# Questions on a Helical Binder for CheW

The target is the chemotaxis protein CheW from *Photobacterium*, an adaptor that links chemoreceptors to the kinase CheA. The binder is an 84-residue helical minibinder. Structures and outcomes alike are computed: each mutant's effect is predicted from a modelled interface, and nothing here is measured.

Target sequence: MKPEKIEDANSANEQIQWVTFNLENEIYGINVMDIQEVLRLSEIADVPGAPDFVMGIINLRGKVVTVIDTRKCFNLDSATITDNSRIMIVESADNVLGLLVDSVAEVIYLNRSQIDRAPKVGADENTMLIEGVAKLDDNIIILCNIENLLAKDEYKELTNLE

Starting binder sequence: SAIEDIRSVEGELVDLLRNGLDKARIERAFDRMLEHADPDLAERLEERRAELRDPGATEDDLTEIVVAMYVLADQILRKLRRAQ

Modelled complex:
């Protein structure tokens, strides 16, 4: 069966595409396969009583999409909207969400040897937002597992906003 | 093939991000992608194309447009692979 040897060689050379974005002074990455769209900032309608990680909602071609403050997911100061702000539409834990980010930077290709997976002491894989880090030029890129963007109870809070 | 064409477009988009944004090259990339997009993806592409044609578009806007195009190219590619 040829897949074993070919897949091993392909696996060693296989590259995964990441879209990078900025939050404060840090560079983050999300697997392109998890992203549906990247949108210029549009009106975000306030939702009274929404949790503090929720920026509000947008209308995307007739569909209501909840926009979250991505800085809050990384325990950063709340977002300040600028002309460079973007909304990344992603699927996370069976939810379609908008991620408000400070800016979107580039697309990079990484193979497994370029990713340093941080040891994840005491946590199971469901709770680990950061998969690892990579170096590109002189920068560290923090690679995110989009499925763990929010805690499980926070995902429940999103269903109450619909 | 359609898959090879879209992979070539992905390469062109990365080159634009790394080596210099050029509206004519970006316009041609839109044309190539639209040849393979279903109606939903074509609508999304045309929305991004309208942003390119906004006379107020900055170089930062062009960067964002090209990144958005790459995401849509990947969507086209996934749909083409499912058709196999």

In the starting model, binder helices 1, 3 and 4 meet the target. Helix 4 runs through the middle, where Val67, Tyr70 and Val71 pack on target residues including Val19, Val32, Ile35 and Val104. Helix 3 brings charged side chains to the target's Glu37, Arg40 and Arg61. Helix 1 adds Val14 on Tyr109, Leu17 on Val107, and Arg18 in a salt bridge with Glu106.

Each mutant below carries two edits and is compared with the running best, which changes only when a mutant is predicted to beat it.

## Helix 4 beside Tyr109, Arg86 and Asn84

Could you possibly give me your verdict on p.Glu51Arg with p.Tyr70Phe: a help, a hindrance, or neither for binding the target?

Result: A hindrance, and a large one, by prediction; the running best stays. In the starting design, Glu51 on helix 3 packs on the target's Arg40, while Tyr70 on helix 4 packs on Gln17, Val32, Val107 and Tyr109 and hydrogen-bonds to Tyr109. The mutant has no reliable modelled pose, so its new contacts are unknown. Arg51 would probably place like charge near Arg40.

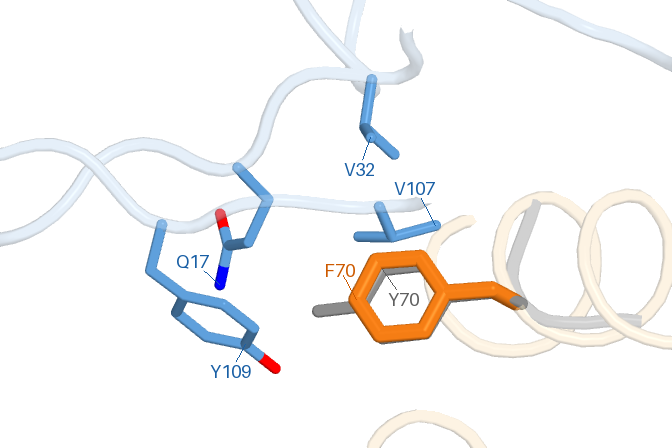
Close-up of p.Tyr70Phe laid onto the earlier design's pose, with the old side chain gray, the new one orange, and target residues Gln17, Val32, Val107 and Tyr109 blue. In every panel, a dashed line is a polar contact in that particular model; the description keeps to bonds found in a majority of the models.

Is the pair p.Glu64Trp and p.Ala68Trp a gain-of-affinity substitution?

Result: No, predicted affinity falls sharply, and the running best stays. Both positions are on helix 4. Glu64 forms a salt bridge with the target's Arg86 and packs on Val104; Ala68 packs on Val38. Again the model gives no pose to trust. Two large tryptophans may simply need more room than this surface offers.

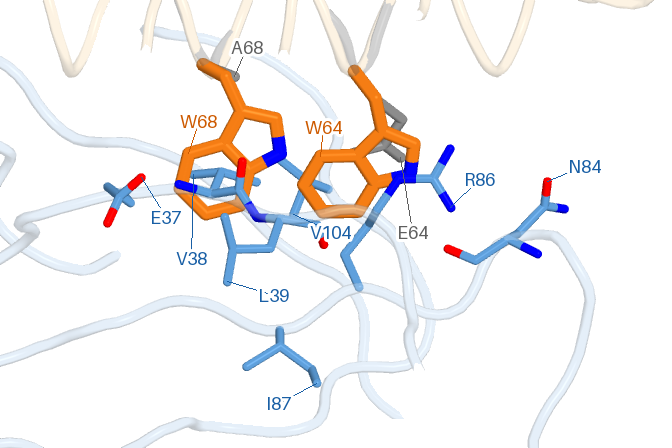
Close-up of p.Glu64Trp and p.Ala68Trp laid onto the earlier design's pose, with target residues including Val38, Arg86 and Val104.

Might the p.Asp60Glu, p.Arg81Ile variant be expected to bind the target more poorly?

Result: No; it is predicted to bind far better, and both edits carry forward. On helix 4, Asp60 only grazes the target's Asn84, whereas Glu60 packs against it, perhaps because its side chain is longer. Position 81, also on helix 4, has no steady target contact before or after. Elsewhere, Asp54 gains a salt bridge with Arg40 and Gln75's side chain a hydrogen bond to the backbone of Gln36, while Arg78 loses one to the backbone of Met33. The two edits' shares cannot be separated.

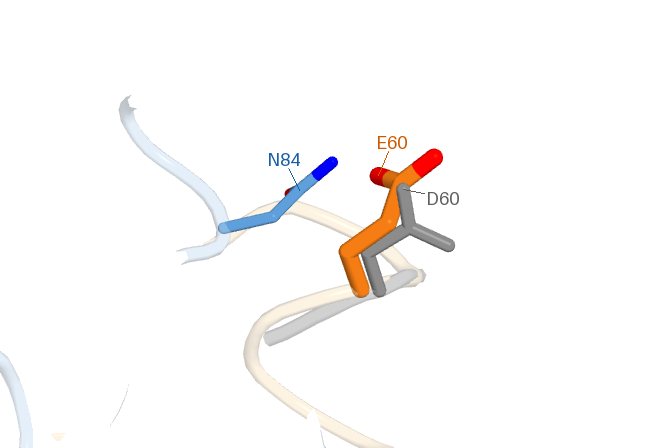
Close-up of p.Asp60Glu beside target residue Asn84.

## The Val104 strand and its neighbours

Would you be so kind as to tell me whether the p.Thr63Lys, p.Val67Ile variant binds the target more tightly or more loosely than the running best does?

Result: Far more loosely, the prediction says, so neither edit is kept. Both sit on helix 4. Lys63, like Thr63, makes only slight contact with the target's Val104 and Ala105. Ile67 stays on Val104 and Glu106, gives up Val19, and adds Ala105 and Val107. Lysine's charge may suit the nonpolar neighbours of position 63 badly, but the contacts do not settle which edit does the harm.

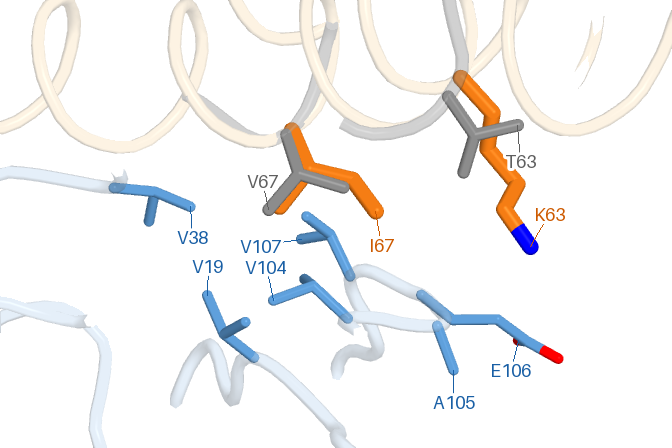
Close-up of p.Val67Ile and p.Thr63Lys, with target residues including Val19, Val104, Ala105 and Val107.

If it isn't too much trouble, could you let me know whether p.Arg7Glu with p.Tyr70Phe is likely to hurt the interaction with the target?

Result: Yes, predicted binding is plainly worse, and the running best stays. Position 7 on helix 1 has no steady target contact with either residue. Phe70 still packs on Gln17, Val32, Val107 and Tyr109, but without tyrosine's hydroxyl it loses the hydrogen bond to Tyr109, a likely part of the cost. The salt bridge between Asp54 and the target's Arg40 also disappears.

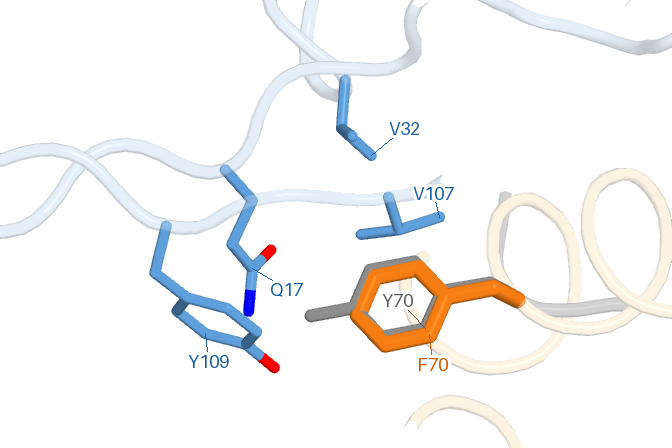
Close-up of p.Tyr70Phe with target residues Gln17, Val32, Val107 and Tyr109.

Suppose someone swapped in p.Leu52Asn and p.Glu64Ala. Would that be an upgrade for binding?

Result: Yes, a predicted upgrade of plain size, and both edits join the running best. Leu52, on helix 3, has no steady target contact, and neither does Asn52. On helix 4, Ala64 still packs on the target's Arg86 but gives up glutamate's salt bridge with it and the packing on Val104. In return, Leu17 now packs on Glu106 and Thr63 on Ala105. Perhaps the smaller alanine lets neighbours sit closer; the contacts alone do not prove it, or divide the credit.

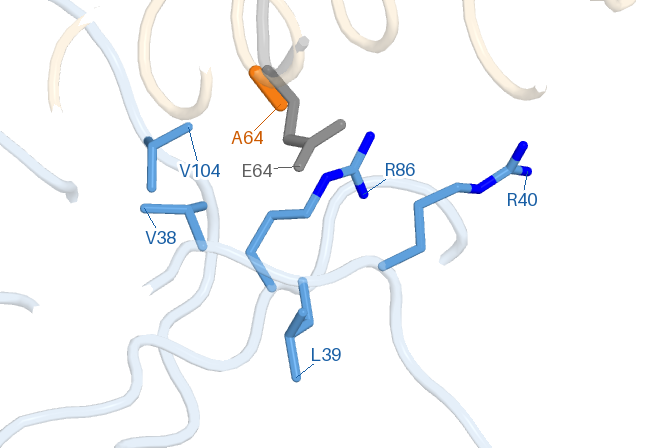
Close-up of p.Glu64Ala, with target residues including Arg86 and Val104.

## The charged patch at Glu37 and Arg61

Could I have your verdict on p.Arg48Tyr with p.Val71Ile: a help, a hindrance, or neither?

Result: A hindrance, of plain size, in the predictions; the running best stays. On helix 3, Arg48 has a salt bridge with the target's Glu37; Tyr48's side chain instead hydrogen-bonds to the backbone of Val38. On helix 4, Ile71 keeps Val71's packing on Ile35 and Gln36 and adds Val19. Arg44 gains a hydrogen bond to the backbone of Gln36 but no longer packs on Glu37, and Glu43 leaves Arg61. With contacts both won and lost, the cause stays open.

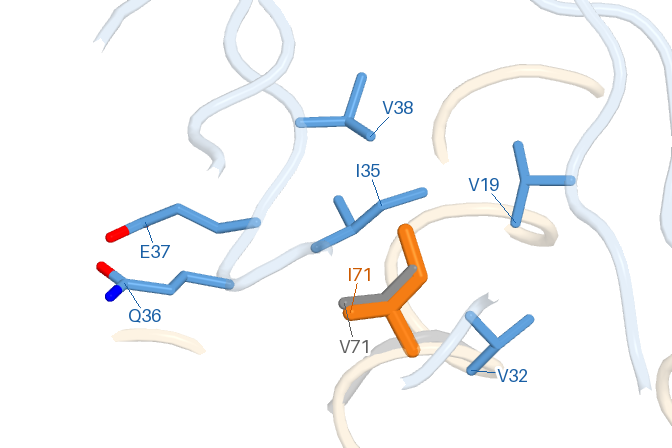
Close-up of p.Val71Ile, with target residues including Val19, Ile35 and Gln36.

Is p.Arg44Gln plus p.Arg48Gln a gain-of-affinity change?

Result: No, a large loss of affinity is predicted, and the running best stays. Both arginines are on helix 3 and form salt bridges with the target's Glu37; Arg44 also packs on Glu37 and Arg61. The mutant yields no dependable pose. Neutral glutamines cannot replace the two positive charges facing Glu37, which probably matters here.

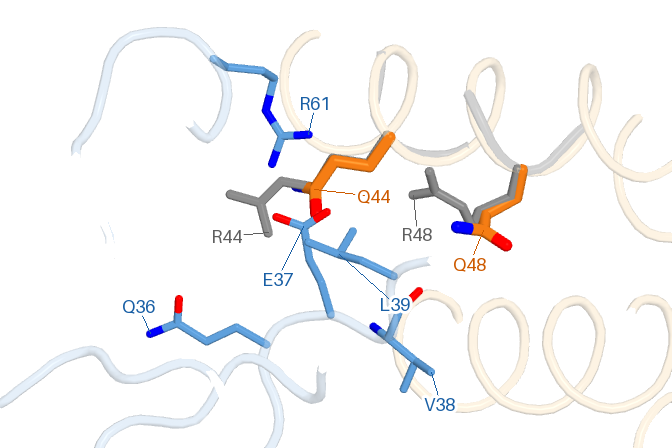
Close-up of p.Arg44Gln and p.Arg48Gln laid onto the earlier design's pose, with target residues including Glu37 and Arg61.

Might the p.Arg44Glu, p.Leu72Ile variant be expected to bind more poorly?

Result: Yes, far poorer binding is predicted, and neither edit is kept. The modelled binder also moves to another place on the target. There Glu44 packs on Val121 and its side chain hydrogen-bonds to the backbone of Gly122, while Ile72, on helix 4, packs on Val121; Leu72 had only brushed Gln36. At the original site, Glu44 would bring negative charge to the target's Glu37, a plausible reason for leaving it.

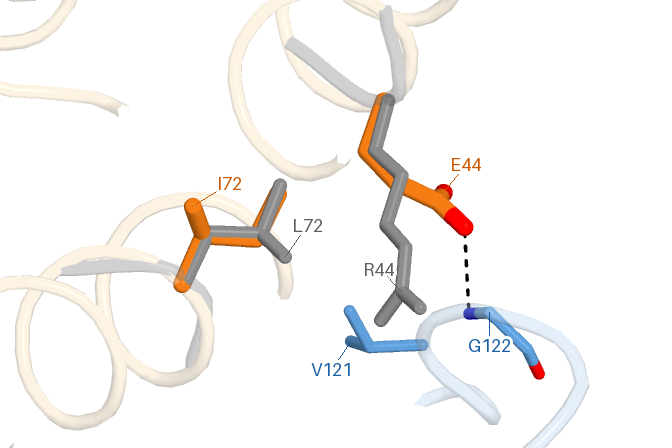
Close-up of p.Arg44Glu and p.Leu72Ile, with the old binder laid onto the new pose and target residues Val121 and Gly122.

## Helix 4 from Arg86 to Gln17

Does the p.Ala64Trp, p.Arg78Leu variant bind the target more tightly or more loosely than the running best?

Result: Much more loosely, by prediction, and the running best stays. Trp64 gains packing on the target's Val38, Leu39 and Arg40 while keeping Arg86. Leu78, near the end of helix 4, barely meets Met33, on which Arg78 packs. Leu17 loses Glu106 and Thr63 loses Ala105. The bulky tryptophan may push these neighbours away, so more contact at one position need not mean a better interface.

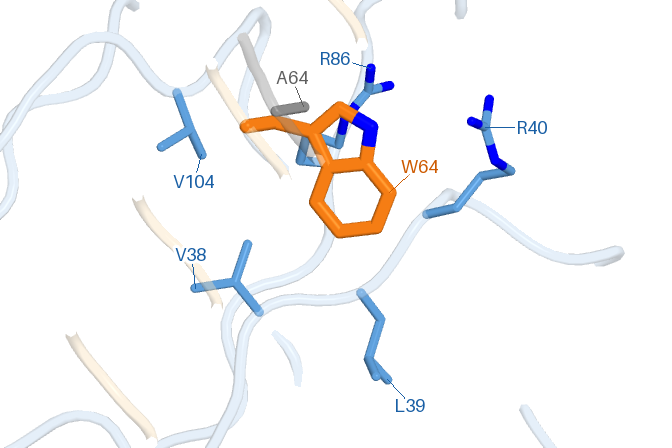
Close-up of p.Ala64Trp, with target residues including Val38, Leu39, Arg40 and Arg86.

Could you let me know whether p.Val67Ile with p.Asp74Glu is likely to hurt the interaction?

Result: No, the predicted interaction stays about the same, and the running best is kept. On helix 4, Ile67 retains Val19, Val104 and Glu106 and adds Ala105, as might be expected of a slightly larger nonpolar side chain. Glu74 still packs on the target's Val32 and gains a hydrogen bond to Gln17. Against this, Leu17 loses Glu106 and Thr63 loses Ala105.

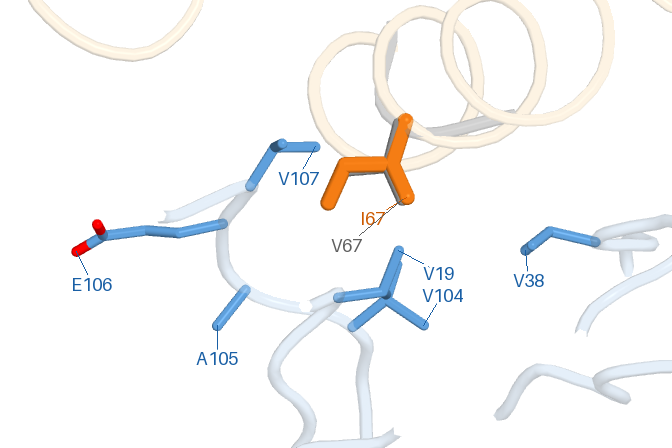
Close-up of p.Val67Ile, with target residues including Val19, Val104, Ala105 and Glu106.

Suppose p.Asp61His and p.Tyr70Leu went in together. Would that be an upgrade?

Result: No, a large downgrade in the predictions, and the running best stays. Both positions are on helix 4. Asp61's salt bridge with the target's Arg86 vanishes, and His61 has no steady contact. Tyr70 had hydrogen bonds to Gln17 and Tyr109; Leu70, in a different pose, only skims Ile130 and Val133. Leucine has neither the ring nor the hydroxyl, which may help explain the lost site, though His61 shares the suspicion.

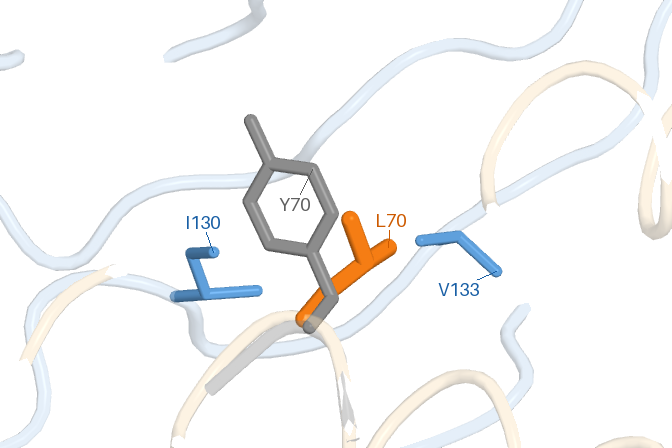
Close-up of p.Tyr70Leu, with the old binder laid onto the new pose and target residues Ile130 and Val133.

## The Arg40 corner

What is your verdict on p.Glu51Asp with p.Leu72Ile: a help, a hindrance, or neither?

Result: A hindrance, of plain size, as predicted; the running best stays. Asp51 keeps its packing on the target's Arg40 and even gains a salt bridge with it. Ile72 loses Leu72's faint touch on Gln36. Farther along helix 3, Arg44 no longer packs on Arg61 and Arg48 loses its salt bridge with Glu37. The contacts do not show which edit causes this.

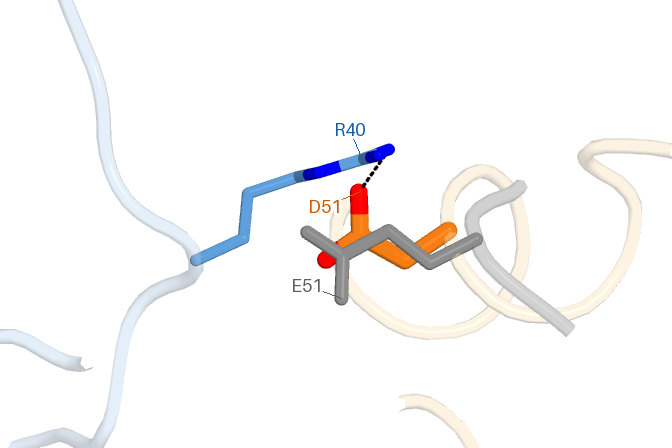
Close-up of p.Glu51Asp with target residue Arg40.

Is the pair p.Glu51Gln and p.Glu60Leu a gain-of-affinity substitution?

Result: No, it greatly reduces predicted affinity, and neither edit is kept. Gln51 still packs on the target's Arg40, and Leu60 still packs on Asn84, yet Glu43 loses its packing on Arg61. Nonpolar leucine may be a poor match for polar Asn84, but Gln51 arrives with it, so the blame cannot be assigned.

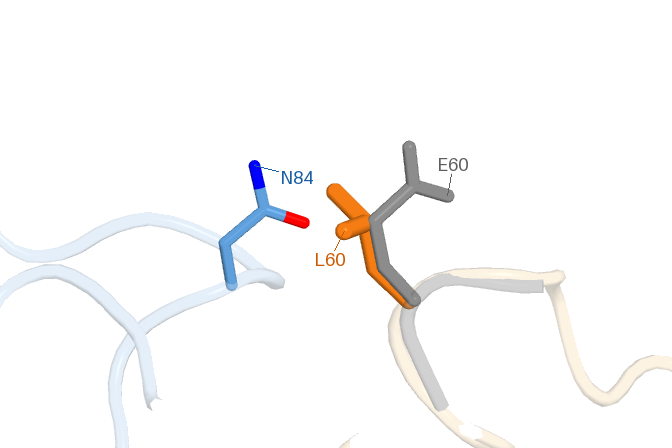
Close-up of p.Glu60Leu with target residue Asn84.

Might the p.Glu43Asp, p.Glu51Gln variant be expected to bind the target more poorly?

Result: Yes, much poorer binding is predicted, and the running best stays. Both positions are on helix 3. Asp43 loses steady contact with the target's Arg61, perhaps because its side chain is shorter. Gln51 again packs on Arg40, but Asp54's salt bridge with that arginine is gone.

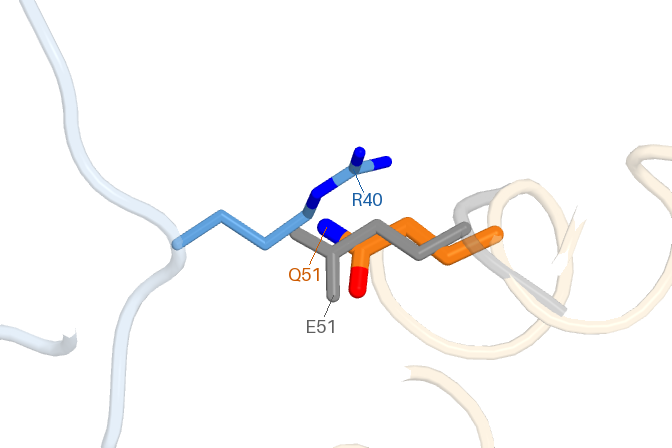
Close-up of p.Glu51Gln with target residue Arg40.

Would the p.Glu51Trp, p.Arg78Tyr variant bind more tightly or more loosely than the running best?

Result: Neither; it is predicted to bind about as well, and the running best is kept. Trp51 packs on the target's Leu39, Arg40 and Arg86, and this broad aromatic surface may offset the lost glutamate charge. Tyr78 leaves Met33 to pack on Met1, Lys2 and Pro3, with a side-chain hydrogen bond to the backbone of Met1.

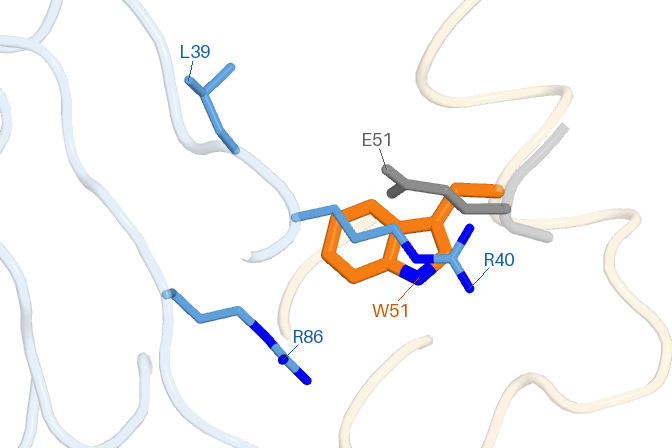
Close-up of p.Glu51Trp with target residues Leu39, Arg40 and Arg86.

## Both ends of the patch, Glu37 to Val104

Is p.Arg48His with p.Glu60Thr likely to hurt the interaction with the target?

Result: No, the predicted interaction is about the same, and the running best stays. His48 loses the salt bridge with the target's Glu37 and only grazes Val38, but Arg44's salt bridge with Glu37 remains, which may cushion the loss. Thr60 still packs on Asn84. Asp61 gains a salt bridge with Arg40 as Asp54 loses one.

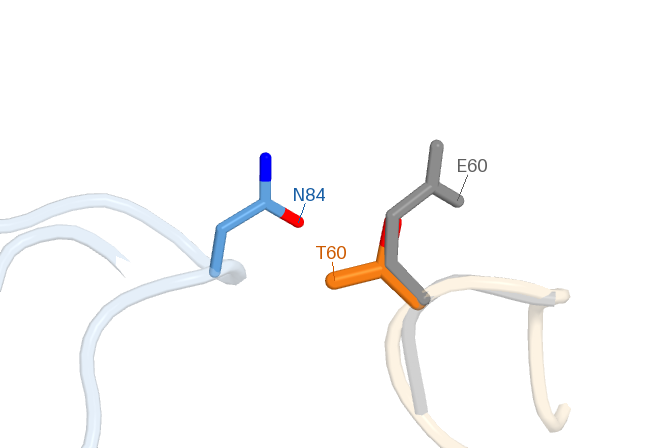
Close-up of p.Glu60Thr with target residue Asn84.

Suppose someone swapped in p.Val67Ala and p.Gln75Arg. Would that be an upgrade for binding?

Result: No, a large predicted downgrade, and neither edit is kept. Both are on helix 4. Ala67 barely reaches the target's Val104 and loses Val19 and Glu106, probably because it is too small. Arg75's side chain keeps a hydrogen bond to the backbone of Ile35 but loses the one to Gln36.

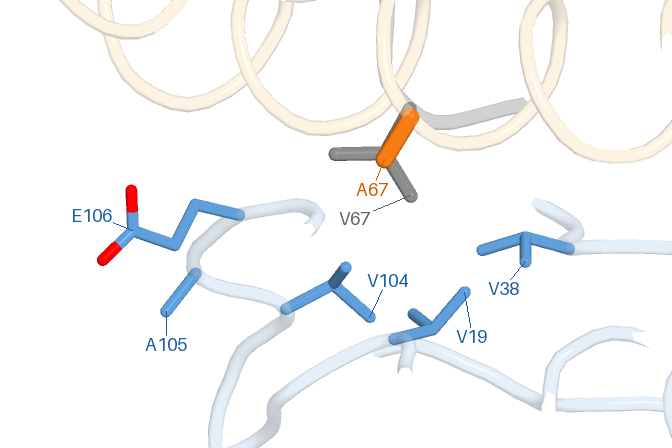
Close-up of p.Val67Ala, with target residues including Val19, Val104 and Glu106.

## The overall best and what this target wants

The overall best is the starting design with p.Asp60Glu, p.Arg81Ile, p.Leu52Asn and p.Glu64Ala. It is predicted to bind far better than the start, through a confidently modelled interface.

Final binder sequence: SAIEDIRSVEGELVDLLRNGLDKARIERAFDRMLEHADPDLAERLEERRAENRDPGATEEDLTAIVVAMYVLADQILRKLIRAQ

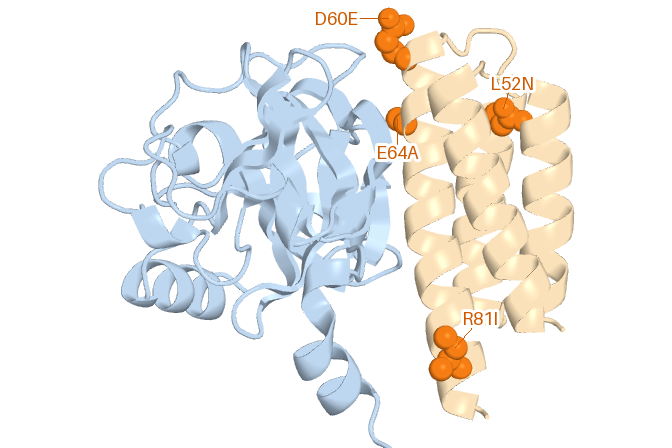
The whole final complex, with the target pale blue, the binder pale orange, and the side chains that differ from the start shown as orange spheres.

The predictions favor a helix 4 with a nonpolar, mid-sized side chain at position 67, facing Val19 and Val104. Valine serves, and isoleucine is tolerated in one pairing; alanine appears only in a much weaker mutant. Position 70 favors tyrosine, which combines an aromatic ring with hydrogen bonding to Tyr109. Phenylalanine and leucine appear only in losing mutants, though always with a second edit. Position 64 favors small alanine beside Arg86, and tryptophan there fares badly in both its pairings. At position 60, polar glutamate or threonine suits Asn84 better than leucine appears to.

On helix 3, the predictions favor arginine at position 44, opposite Glu37; losing or reversing its charge accompanies large losses. Position 48 is less clear, since histidine is tolerated but tyrosine and glutamine come with losses. Near Arg40, glutamate at position 51 is the safest choice. Tryptophan holds even in one pairing, while arginine, glutamine and aspartate all appear in weaker mutants.

What to avoid, then, is mismatched charge near Glu37 and Arg40, excess bulk at position 64, and too little side chain at position 67. Because every mutant pairs two edits, these remain predicted tendencies, not separately proven effects.